Substitutions in a nanobody against a DUF3006 domain-containing protein

The nanobody covers a mixed surface on its target, a DUF3006 domain-containing protein from Eubacteriales. A helical stretch presents hydrophobic side chains among arginines and glutamates, while nearby strands and loops offer acidic groups and exposed backbone.

Target sequence: MREQAVVDRFEGDFIILETDHGMIEIPRSHAPVMAGEGMVVWYEGDRILEIDEEETARREAMTRRRFERILGKK

Starting nanobody sequence: QVQLVESGGGMVQPGGSLRLSCAASGFPLQNSNMSWVRRAPGKGPEWVSVIYRVGGSTSYADSVEGRFTISRDNAKNTLYLQMNSLKPEDTALYYCARPKPGLRPNDFYWGQGTQVTVSS

Predicted structure:
């Protein structure tokens, strides 16, 4: 069953994903070319199946709201 | 792998200007929200400015708005903070910061910082 994760970083030939269960390594060859840091992805086993663009955008909006609050804007 | 190195700090008189640089490696700057954070003597961290990944829009703390400008040069993978009309209260150790991607919103990569001292 596929699960969501966030692309944390790239290390050599691997993509490091943050999951609810800790960090995992996915070979770069097992991921869409467009996968990038901060993106929310669906993965299963050792493969990234697709990028969740809607959830990625939602998290970006939440992050913007957080920074505005920290900066004292609202 | 991710590394941030700040530079450009120094001593200036009130009213002076400085430009801080943050050289980034291990990731393209344009793929991250980036911010400047400062820590004055005896105080906790204060977020100063952010440049957003999407659209490149910027936002500033009220205490520096109109005086400081955050920018980036993607070709050099370098973040900047132009500081004008400096005041003694701007004295602090200045860090550039990159949020770590992931489910934990409070984790950041930080540089070593560059000292800015504004005094007569």
């Amino acid at each position: 069953m596929r699960e969501q994760a966030v692309v944390d970083r790239f290390e050599g030939d691997f993509i490091i994903l943050e999951t609810d269960h800790g960090m995992i390594e996915i070979p770069r060859s097992h991921a869409p070319v467009m996968a990038g840091e901060g993106m929310v992805v669906w993965y299963e086993g050792d493969r990234i199946l697709e990028i969740d663009e809607e959830e990625t955008a939602r998290r970006e909006a939440m992050t913007r709201r957080r920074f505005e609050r920290i900066l004292g804007k609202k | 792998q991710v590394q941030l190195v700040e530079s450009g700090g120094g001593m200036v008189q009130p009213g002076g200007s400085l430009r801080l640089s943050c050289a980034a490696s291990g990731f393209p700057l344009q793929n991250s929200n980036m911010s400047w954070v400062r820590r004055a003597p005896g105080k906790g961290p204060e977020w100063v400015s952010v440049i957003y990944r999407v659209g490149g829009s910027t936002s500033y703390a009220d205490s520096v708005e109109g005086r400081f400008t955050i920018s980036r040069d993607n070709a050099k993978n370098t973040l900047y903070l132009q500081m004008n009309s400096l005041k003694p209260e701007d004295t602090a150790l200045y860090y550039c910061a990159r949020p770590k991607p992931g489910l934990r919103p409070n984790d950041f990569y930080w540089g070593q910082g560059t000292q800015v001292t504004v005094s007569s």

Residues are numbered sequentially along each chain, not by an antibody scheme. At the start, binder W47, V50, Y52 and F108 gather around target F67. Binder R53 and R98 form salt bridges with target E60 and E37, respectively, and binder D62 and E65 pair with target K73. Each variant is made from, and compared with, the best design so far, called the parent sequence. All structures and binding effects here are computed estimates that experiments would have to confirm.

1. With Y52→F in CDR2 and P101→N in CDR3, the modelled interface improves. Losing the hydroxyl at position 52 removes hydrogen bonds to target E68 and the R64 backbone, but the ring still rests against target R64 and F67. Where proline lay against target D8 and G38, asparagine meets target V6 and E18, forming hydrogen bonds with the latter that involve backbone groups. These may anchor CDR3, although neither substitution can be credited alone. Both enter the parent sequence.

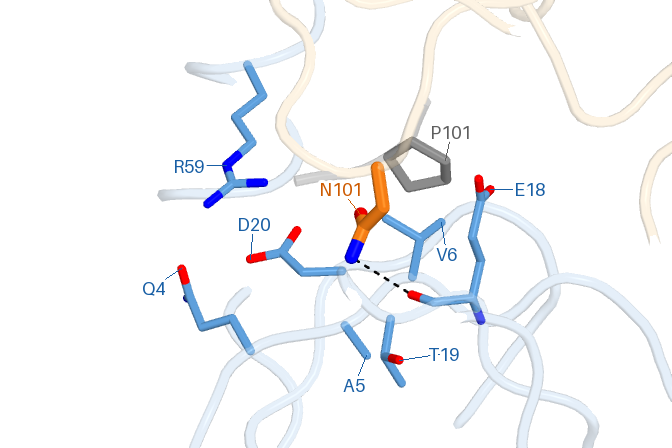
P101→N near target V6, E18 and D20, with the old binder laid onto the new pose, the old side chain gray, the new one orange and target residues blue. These views use one predicted model apiece and draw its polar contacts as dashes; some don't hold up in repeat predictions, and the text doesn't count them.

2. The CDR2 pair R53→Y and S57→D underperforms in silico and is dropped. Binder D57 turns a hydrogen bond with target R64 into a salt bridge. However, Y53 only grazes target E37, giving up arginine's salt bridge to target E60 and its hydrogen bond to the G38 backbone. The new charge pair may be too little compensation.

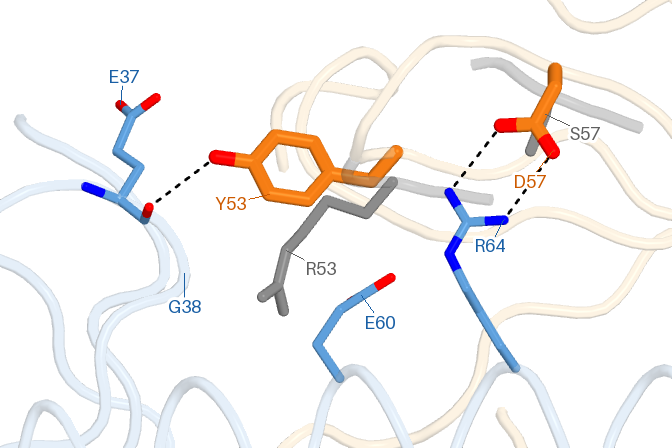
R53→Y and S57→D with target E37, G38, E60 and R64.

3. P99→I in CDR3 comes out behind in the prediction. Proline has only marginal contact with target E18, whereas isoleucine settles against target F67. Yet the pose shifts, and binder Y60, D62 and E65 all lose their hold on target K73. A local hydrophobic gain seems to cost polar contacts elsewhere, and proline stays.

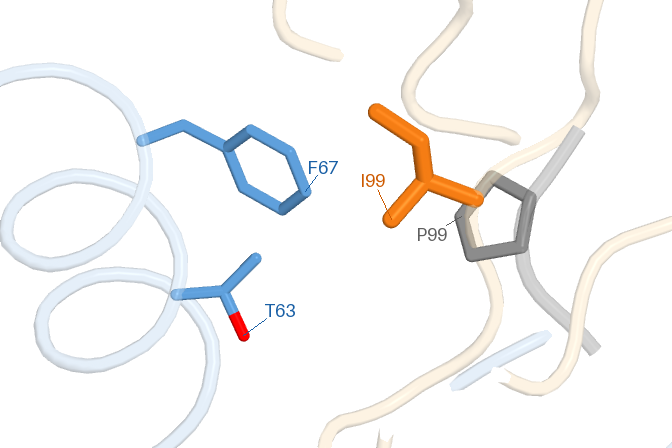
P99→I beside target T63 and F67, with the old binder superimposed on the new pose.

4. When CDR3 takes K100→E, the modelled interface deteriorates sharply. Lysine lies at the edge of contact with target E18, so glutamate there could bring charge repulsion. The variant cannot be placed reliably on the target, which leaves that explanation a guess. Lysine is retained.

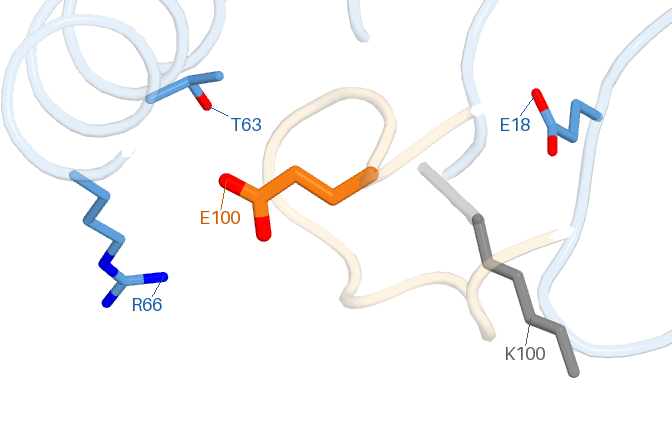
K100→E laid onto the earlier pose, near target E18, T63 and R66.

5. The variant carrying G102→R in CDR3 underperforms in silico and is set aside. Glycine skims target R59, and the much longer arginine manages only glancing contact with target V6, E18 and R59. The pose moves, separating binder N31 from its packing against target E37 and binder P105 from target R66. This part of the loop may have little room for a large side chain.

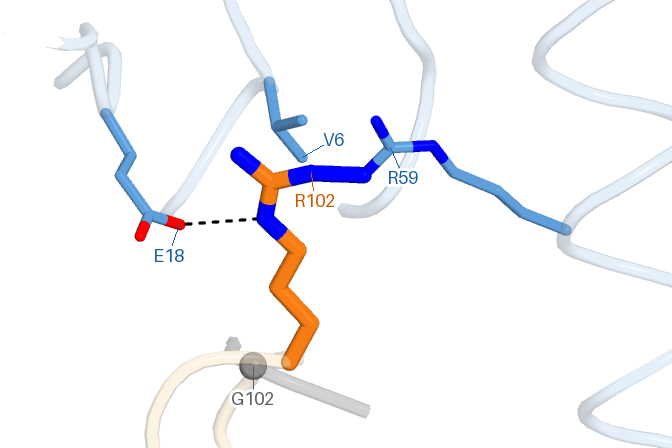
G102→R among target V6, E18 and R59, with the old binder superimposed on the new pose.

6. N31→S in CDR1 falls behind the parent sequence in the prediction. Asparagine hydrogen-bonds to the target D8 backbone and to target E37, which it also lies against. Serine hardly reaches target G36 and E37. Although still polar, it is probably too short to make the same connections, so N31 remains.

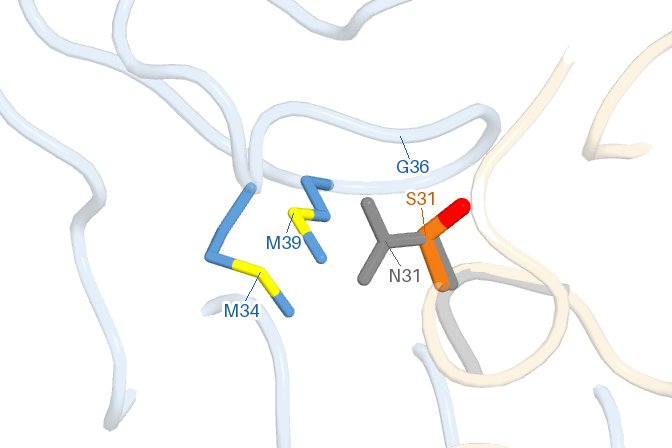
N31→S near target M34, G36 and M39, with the old binder superimposed on the new pose.

7. Combining V50→Y in CDR2 with P99→I in CDR3 puts the variant far behind in the prediction. Binder V50 normally nestles against target F67 and L71, where tyrosine may be too bulky. No dependable pose emerges to check this. P99→I was already unfavorable alone, and the larger setback suggests that tyrosine adds to the harm. Neither is kept.

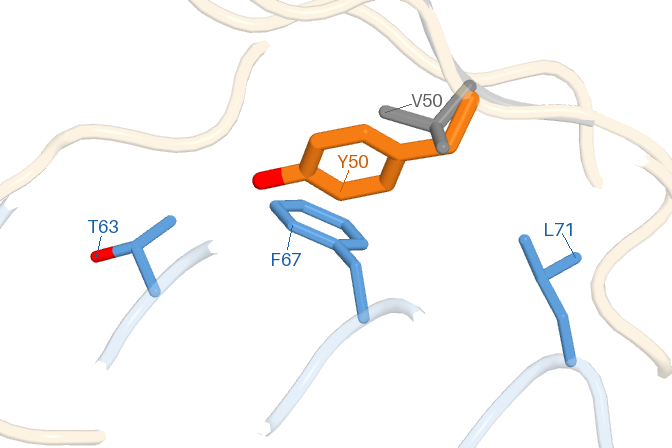
V50→Y laid onto the earlier pose, beside target T63, F67 and L71.

8. P28→T in CDR1 outperforms the parent sequence in silico. Proline's packing against target D8 and R9 gives way to a hydrogen bond from the threonine backbone to target E37. Unlike proline, threonine has a backbone NH to donate, which may explain the gain. Further hydrogen bonds link the backbones of binder Q1 and G102 to target E11 and E18, and binder R53 to the target E37 backbone, though binder N101 and P105 lose some packing. T28 is carried forward.

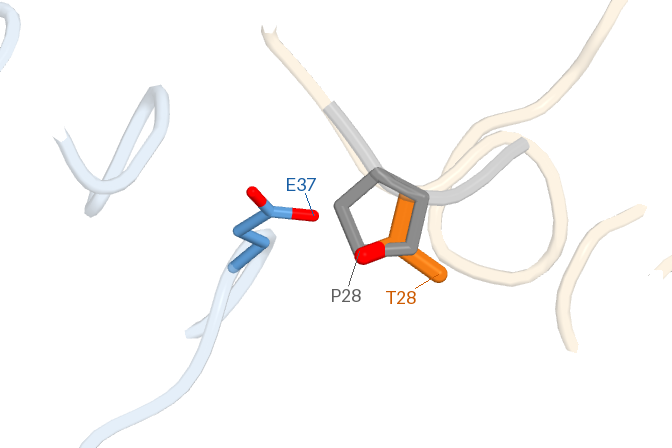
P28→T beside target E37, with the old binder superimposed on the new pose.

9. With G26→Y in CDR1 and F52→M in CDR2, the modelled interface deteriorates. Position 26 stays on the fringe of target R9 and F10. Methionine keeps contact with target R64 but exchanges F67 for T63, and binder S59 loses its hydrogen bond to target E68. Lost aromatic packing is a plausible cause, though this pair cannot isolate it. Both are discarded.

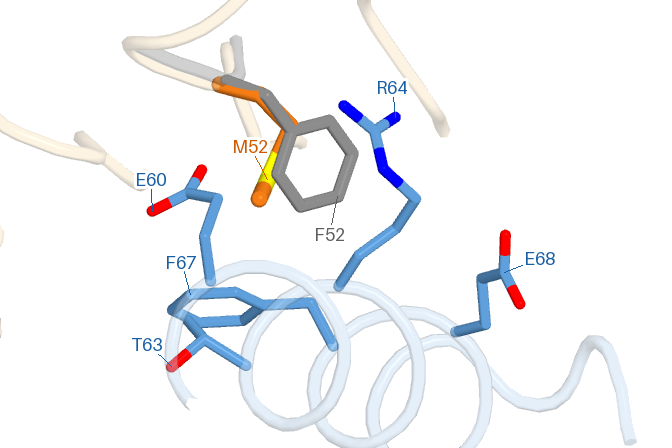
F52→M with target E60, T63, R64, F67 and E68.

10. S59→W in CDR2 together with K100→N in CDR3 underperforms severely in silico. Tryptophan replaces serine's hydrogen bond to target E68 with packing against E68 and K73, while asparagine presses against target E18. Meanwhile, binder G102 loses its backbone bond to target E18, and binder F108 leaves target F67. Either substitution could be unsettling these contacts, and the parent sequence stands.

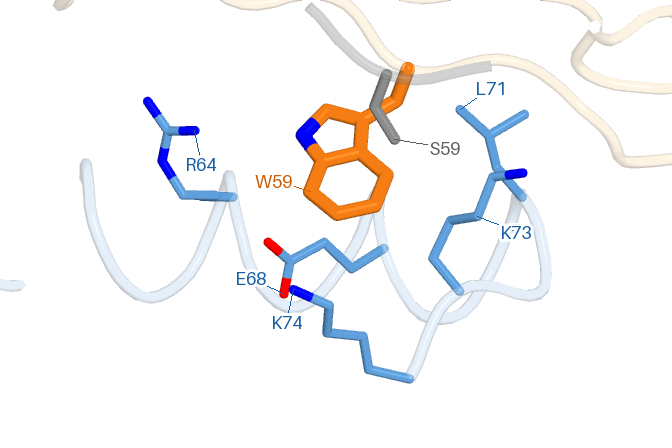
S59→W with target R64, E68, L71, K73 and K74.

11. A variant with G26→W in CDR1 and S59→K in CDR2 comes out behind in the prediction. Tryptophan, like glycine, scarcely engages target R9 and F10. Lysine lies against target E68, but loses serine's hydrogen bond and forms no salt bridge: opposite charges also need suitable geometry. Binder D107 approaches the similarly charged target E18, and binder E65 loses its pairing with target K73. Neither substitution is adopted.

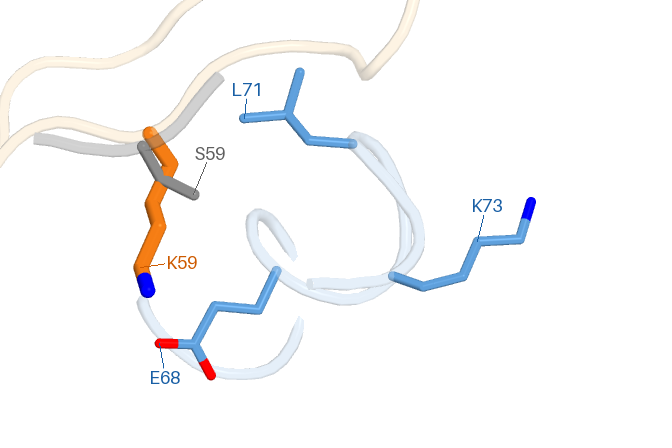
S59→K near target E68, L71 and K73.

12. R53→H in CDR2 finishes about level with the parent sequence in the prediction. Arginine's salt bridge to target E60 and hydrogen bond to the target E37 backbone are replaced by a histidine hydrogen bond to E60. A polar link to that glutamate may be sufficient, even without a full charge. With no clear gain, arginine stays.

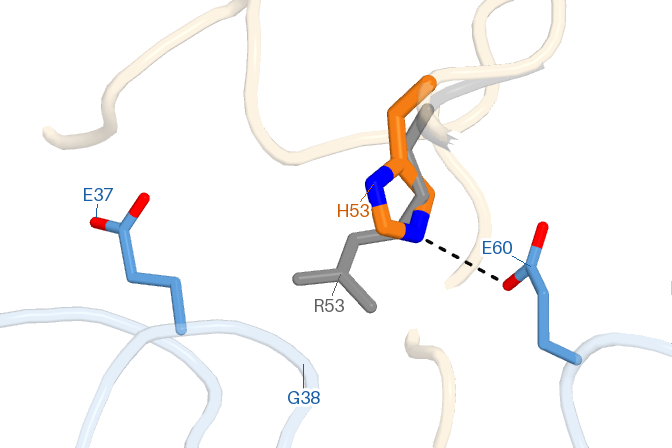
R53→H with target E37, G38 and E60.

13. After R98→K and N101→F in CDR3, the modelled interface deteriorates. Arginine holds target D8 through both side chain and backbone, whereas lysine finds no lasting partner, suggesting that charge alone cannot replace the branched guanidinium group. Phenylalanine trades a backbone bond to target E18 for packing against target D8, E37 and G38. Binder T28 and Y109 also lose hydrogen bonds. The effects cannot be separated, and both substitutions are dropped.

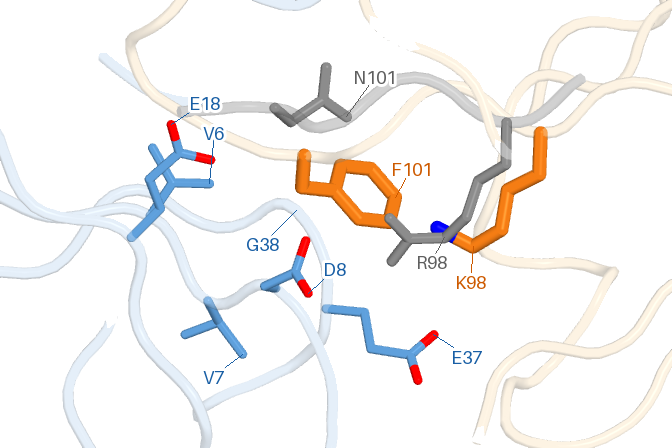
R98→K and N101→F among target V6, D8, E18, E37 and G38.

14. N106→F in CDR3 comes out ahead in the prediction. Asparagine hydrogen-bonds to target R66, while phenylalanine lies against both R66 and F67. The ring probably extends the hydrophobic cluster around target F67, which can be worth more than a hydrogen bond that competes with water. F106 joins the parent sequence.

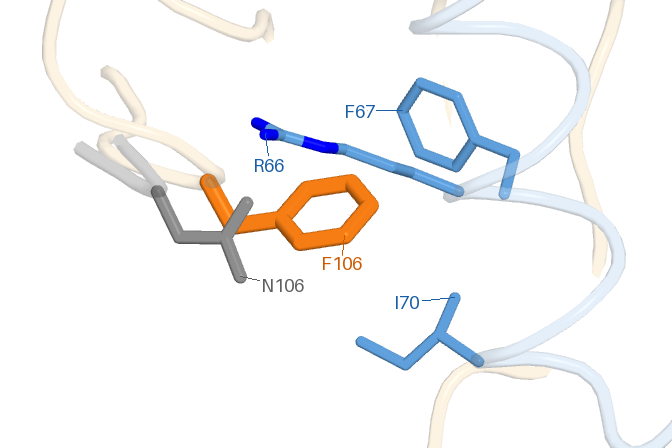
N106→F beside target R66, F67 and I70.

15. F27→Y in CDR1 underperforms by a wide margin in silico and is rejected. Both rings make only faint contact with target R9 and E37, so their direct contacts do not explain the result. Binder Y109 loses its packing against target D8 and its hydrogen bond to target R9, hinting that the added hydroxyl disturbs neighboring parts of the nanobody.

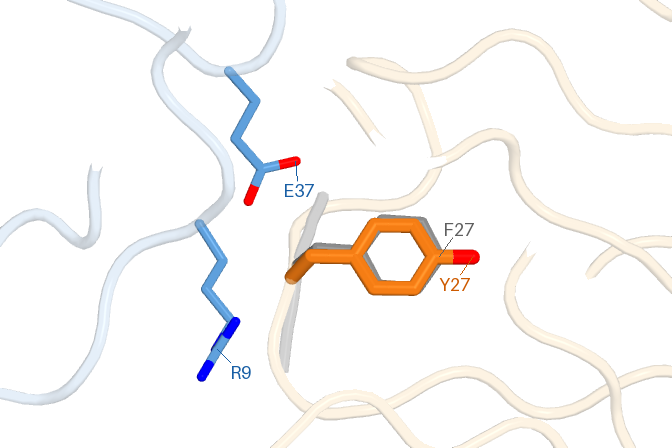
F27→Y near target R9 and E37.

16. With N31→D in CDR1 and Y109→K in CDR3, the modelled interface deteriorates greatly. Aspartate still touches target E37, but puts a negative charge where asparagine offered a hydrogen bond. Lysine maintains none of tyrosine's contacts with target D8 and R9. Repulsion and lost bonding probably both contribute, and the parent sequence is unchanged.

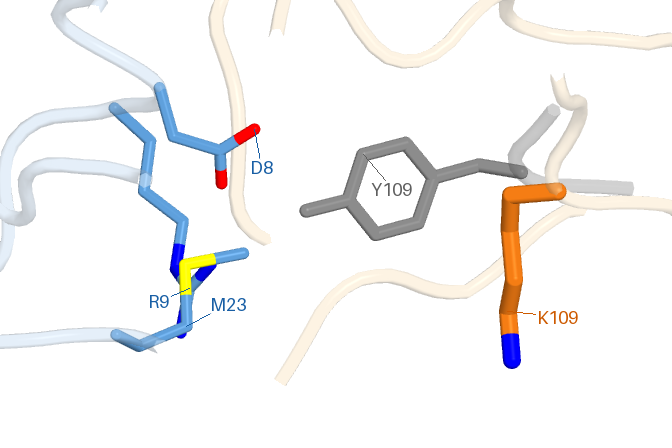
Y109→K with target D8, R9 and M23.

17. F27→L in CDR1 plus L103→F in CDR3 comes out behind in the prediction. Position 27 remains peripheral, while position 103 moves from target D20 and R59 to target Q4, A5 and V6. Binder N101 switches its hydrogen bonding from target E18 to D8, and target E37 gains a salt bridge with binder R98 but loses its bond to binder N31. The rearranged network appears less favorable despite its new contacts, so neither substitution is kept.

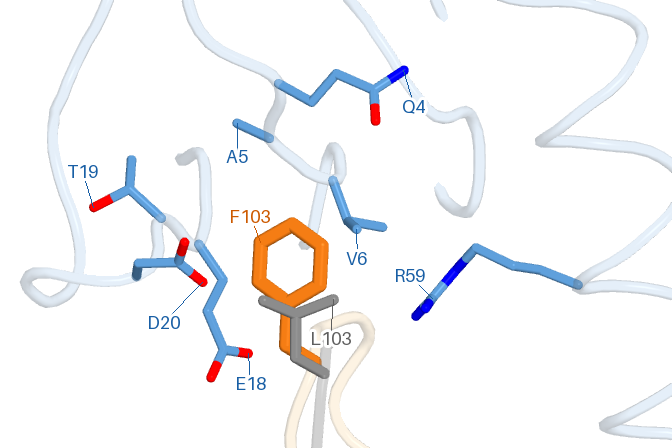
L103→F among target Q4, A5, V6, D20 and R59.

18. On its own, S59→W in CDR2 leaves the variant far behind in the prediction. Tryptophan spreads over target E68, L71 and K73 but forfeits the hydrogen bond to E68. Binder F106 gains contact with target I70, while binder P99 and L103 part from target F67 and D20, respectively. Here the harm needs no second substitution, which suggests that the site suits a small hydrogen-bonding residue. Serine stays.

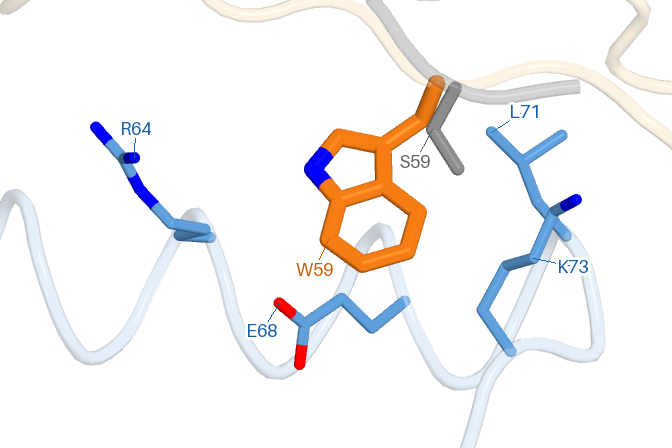
S59→W beside target R64, E68, L71 and K73.

19. G102→K in CDR3 heavily underperforms in silico and is not retained. Lysine preserves the backbone bond to target E18, adds packing against target V6 and forms a salt bridge with target D8. Nearby binder residues gain packing too. However, binder Q1, T28 and R98 lose hydrogen bonds to target E11, E37 and D8, respectively. As with arginine here, a long side chain seems to disrupt more than it supplies.

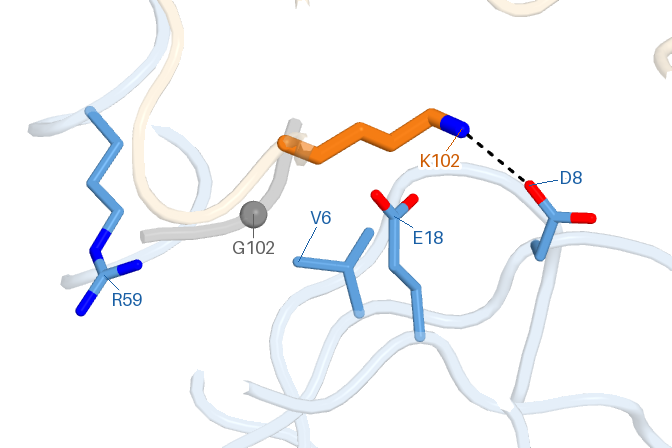
G102→K with target V6, D8, E18 and R59.

The best design overall carries P28→T, Y52→F, P101→N and N106→F. It comes out far ahead of the starting nanobody in the prediction, with moderate confidence in its modelled interface.

Final nanobody sequence: QVQLVESGGGMVQPGGSLRLSCAASGFTLQNSNMSWVRRAPGKGPEWVSVIFRVGGSTSYADSVEGRFTISRDNAKNTLYLQMNSLKPEDTALYYCARPKNGLRPFDFYWGQGTQVTVSS

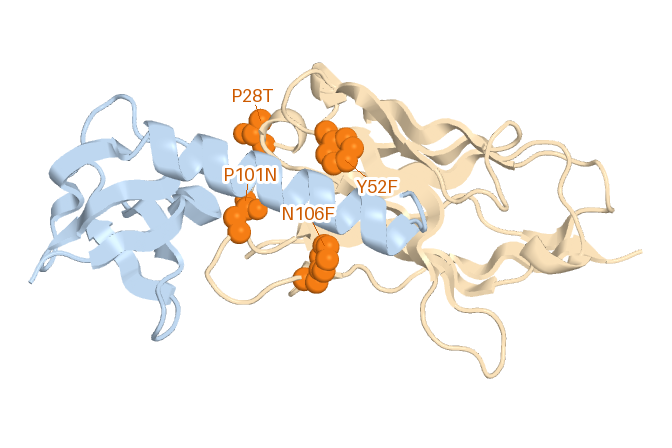
The whole final complex, with the target pale blue, the binder pale orange and side chains that differ from the start as orange spheres.

On this target, the predictions favor a hydrophobic cluster around target F67, built from binder W47, V50, F52, P99, F106 and F108, with the clearest gain from an aromatic ring at 106. Around it they favor well-placed polar partners: arginine or histidine at binder 53 for target E60, serine at 59 for target E68, and acidic residues at 62 and 65 for target K73.

Along the acidic strands and loop, the favored design relies on hydrogen bonds. Binder T28 offers its backbone and N31 its amide to target E37, the backbones of binder N101 and G102 meet target E18, and binder R98 and Y109 hold target D8.

The predictions argue against tryptophan at binder 59, long basic side chains at 102, glutamate at 100, isoleucine at 99, serine at 31 and tyrosine at 27. Tyrosine at 50, aspartate at 31 and lysine at 98 or 109 also look unfavorable, though only paired substitutions test them. Overall, the predictions favor new contacts that leave the hydrophobic cluster and its surrounding polar network largely intact.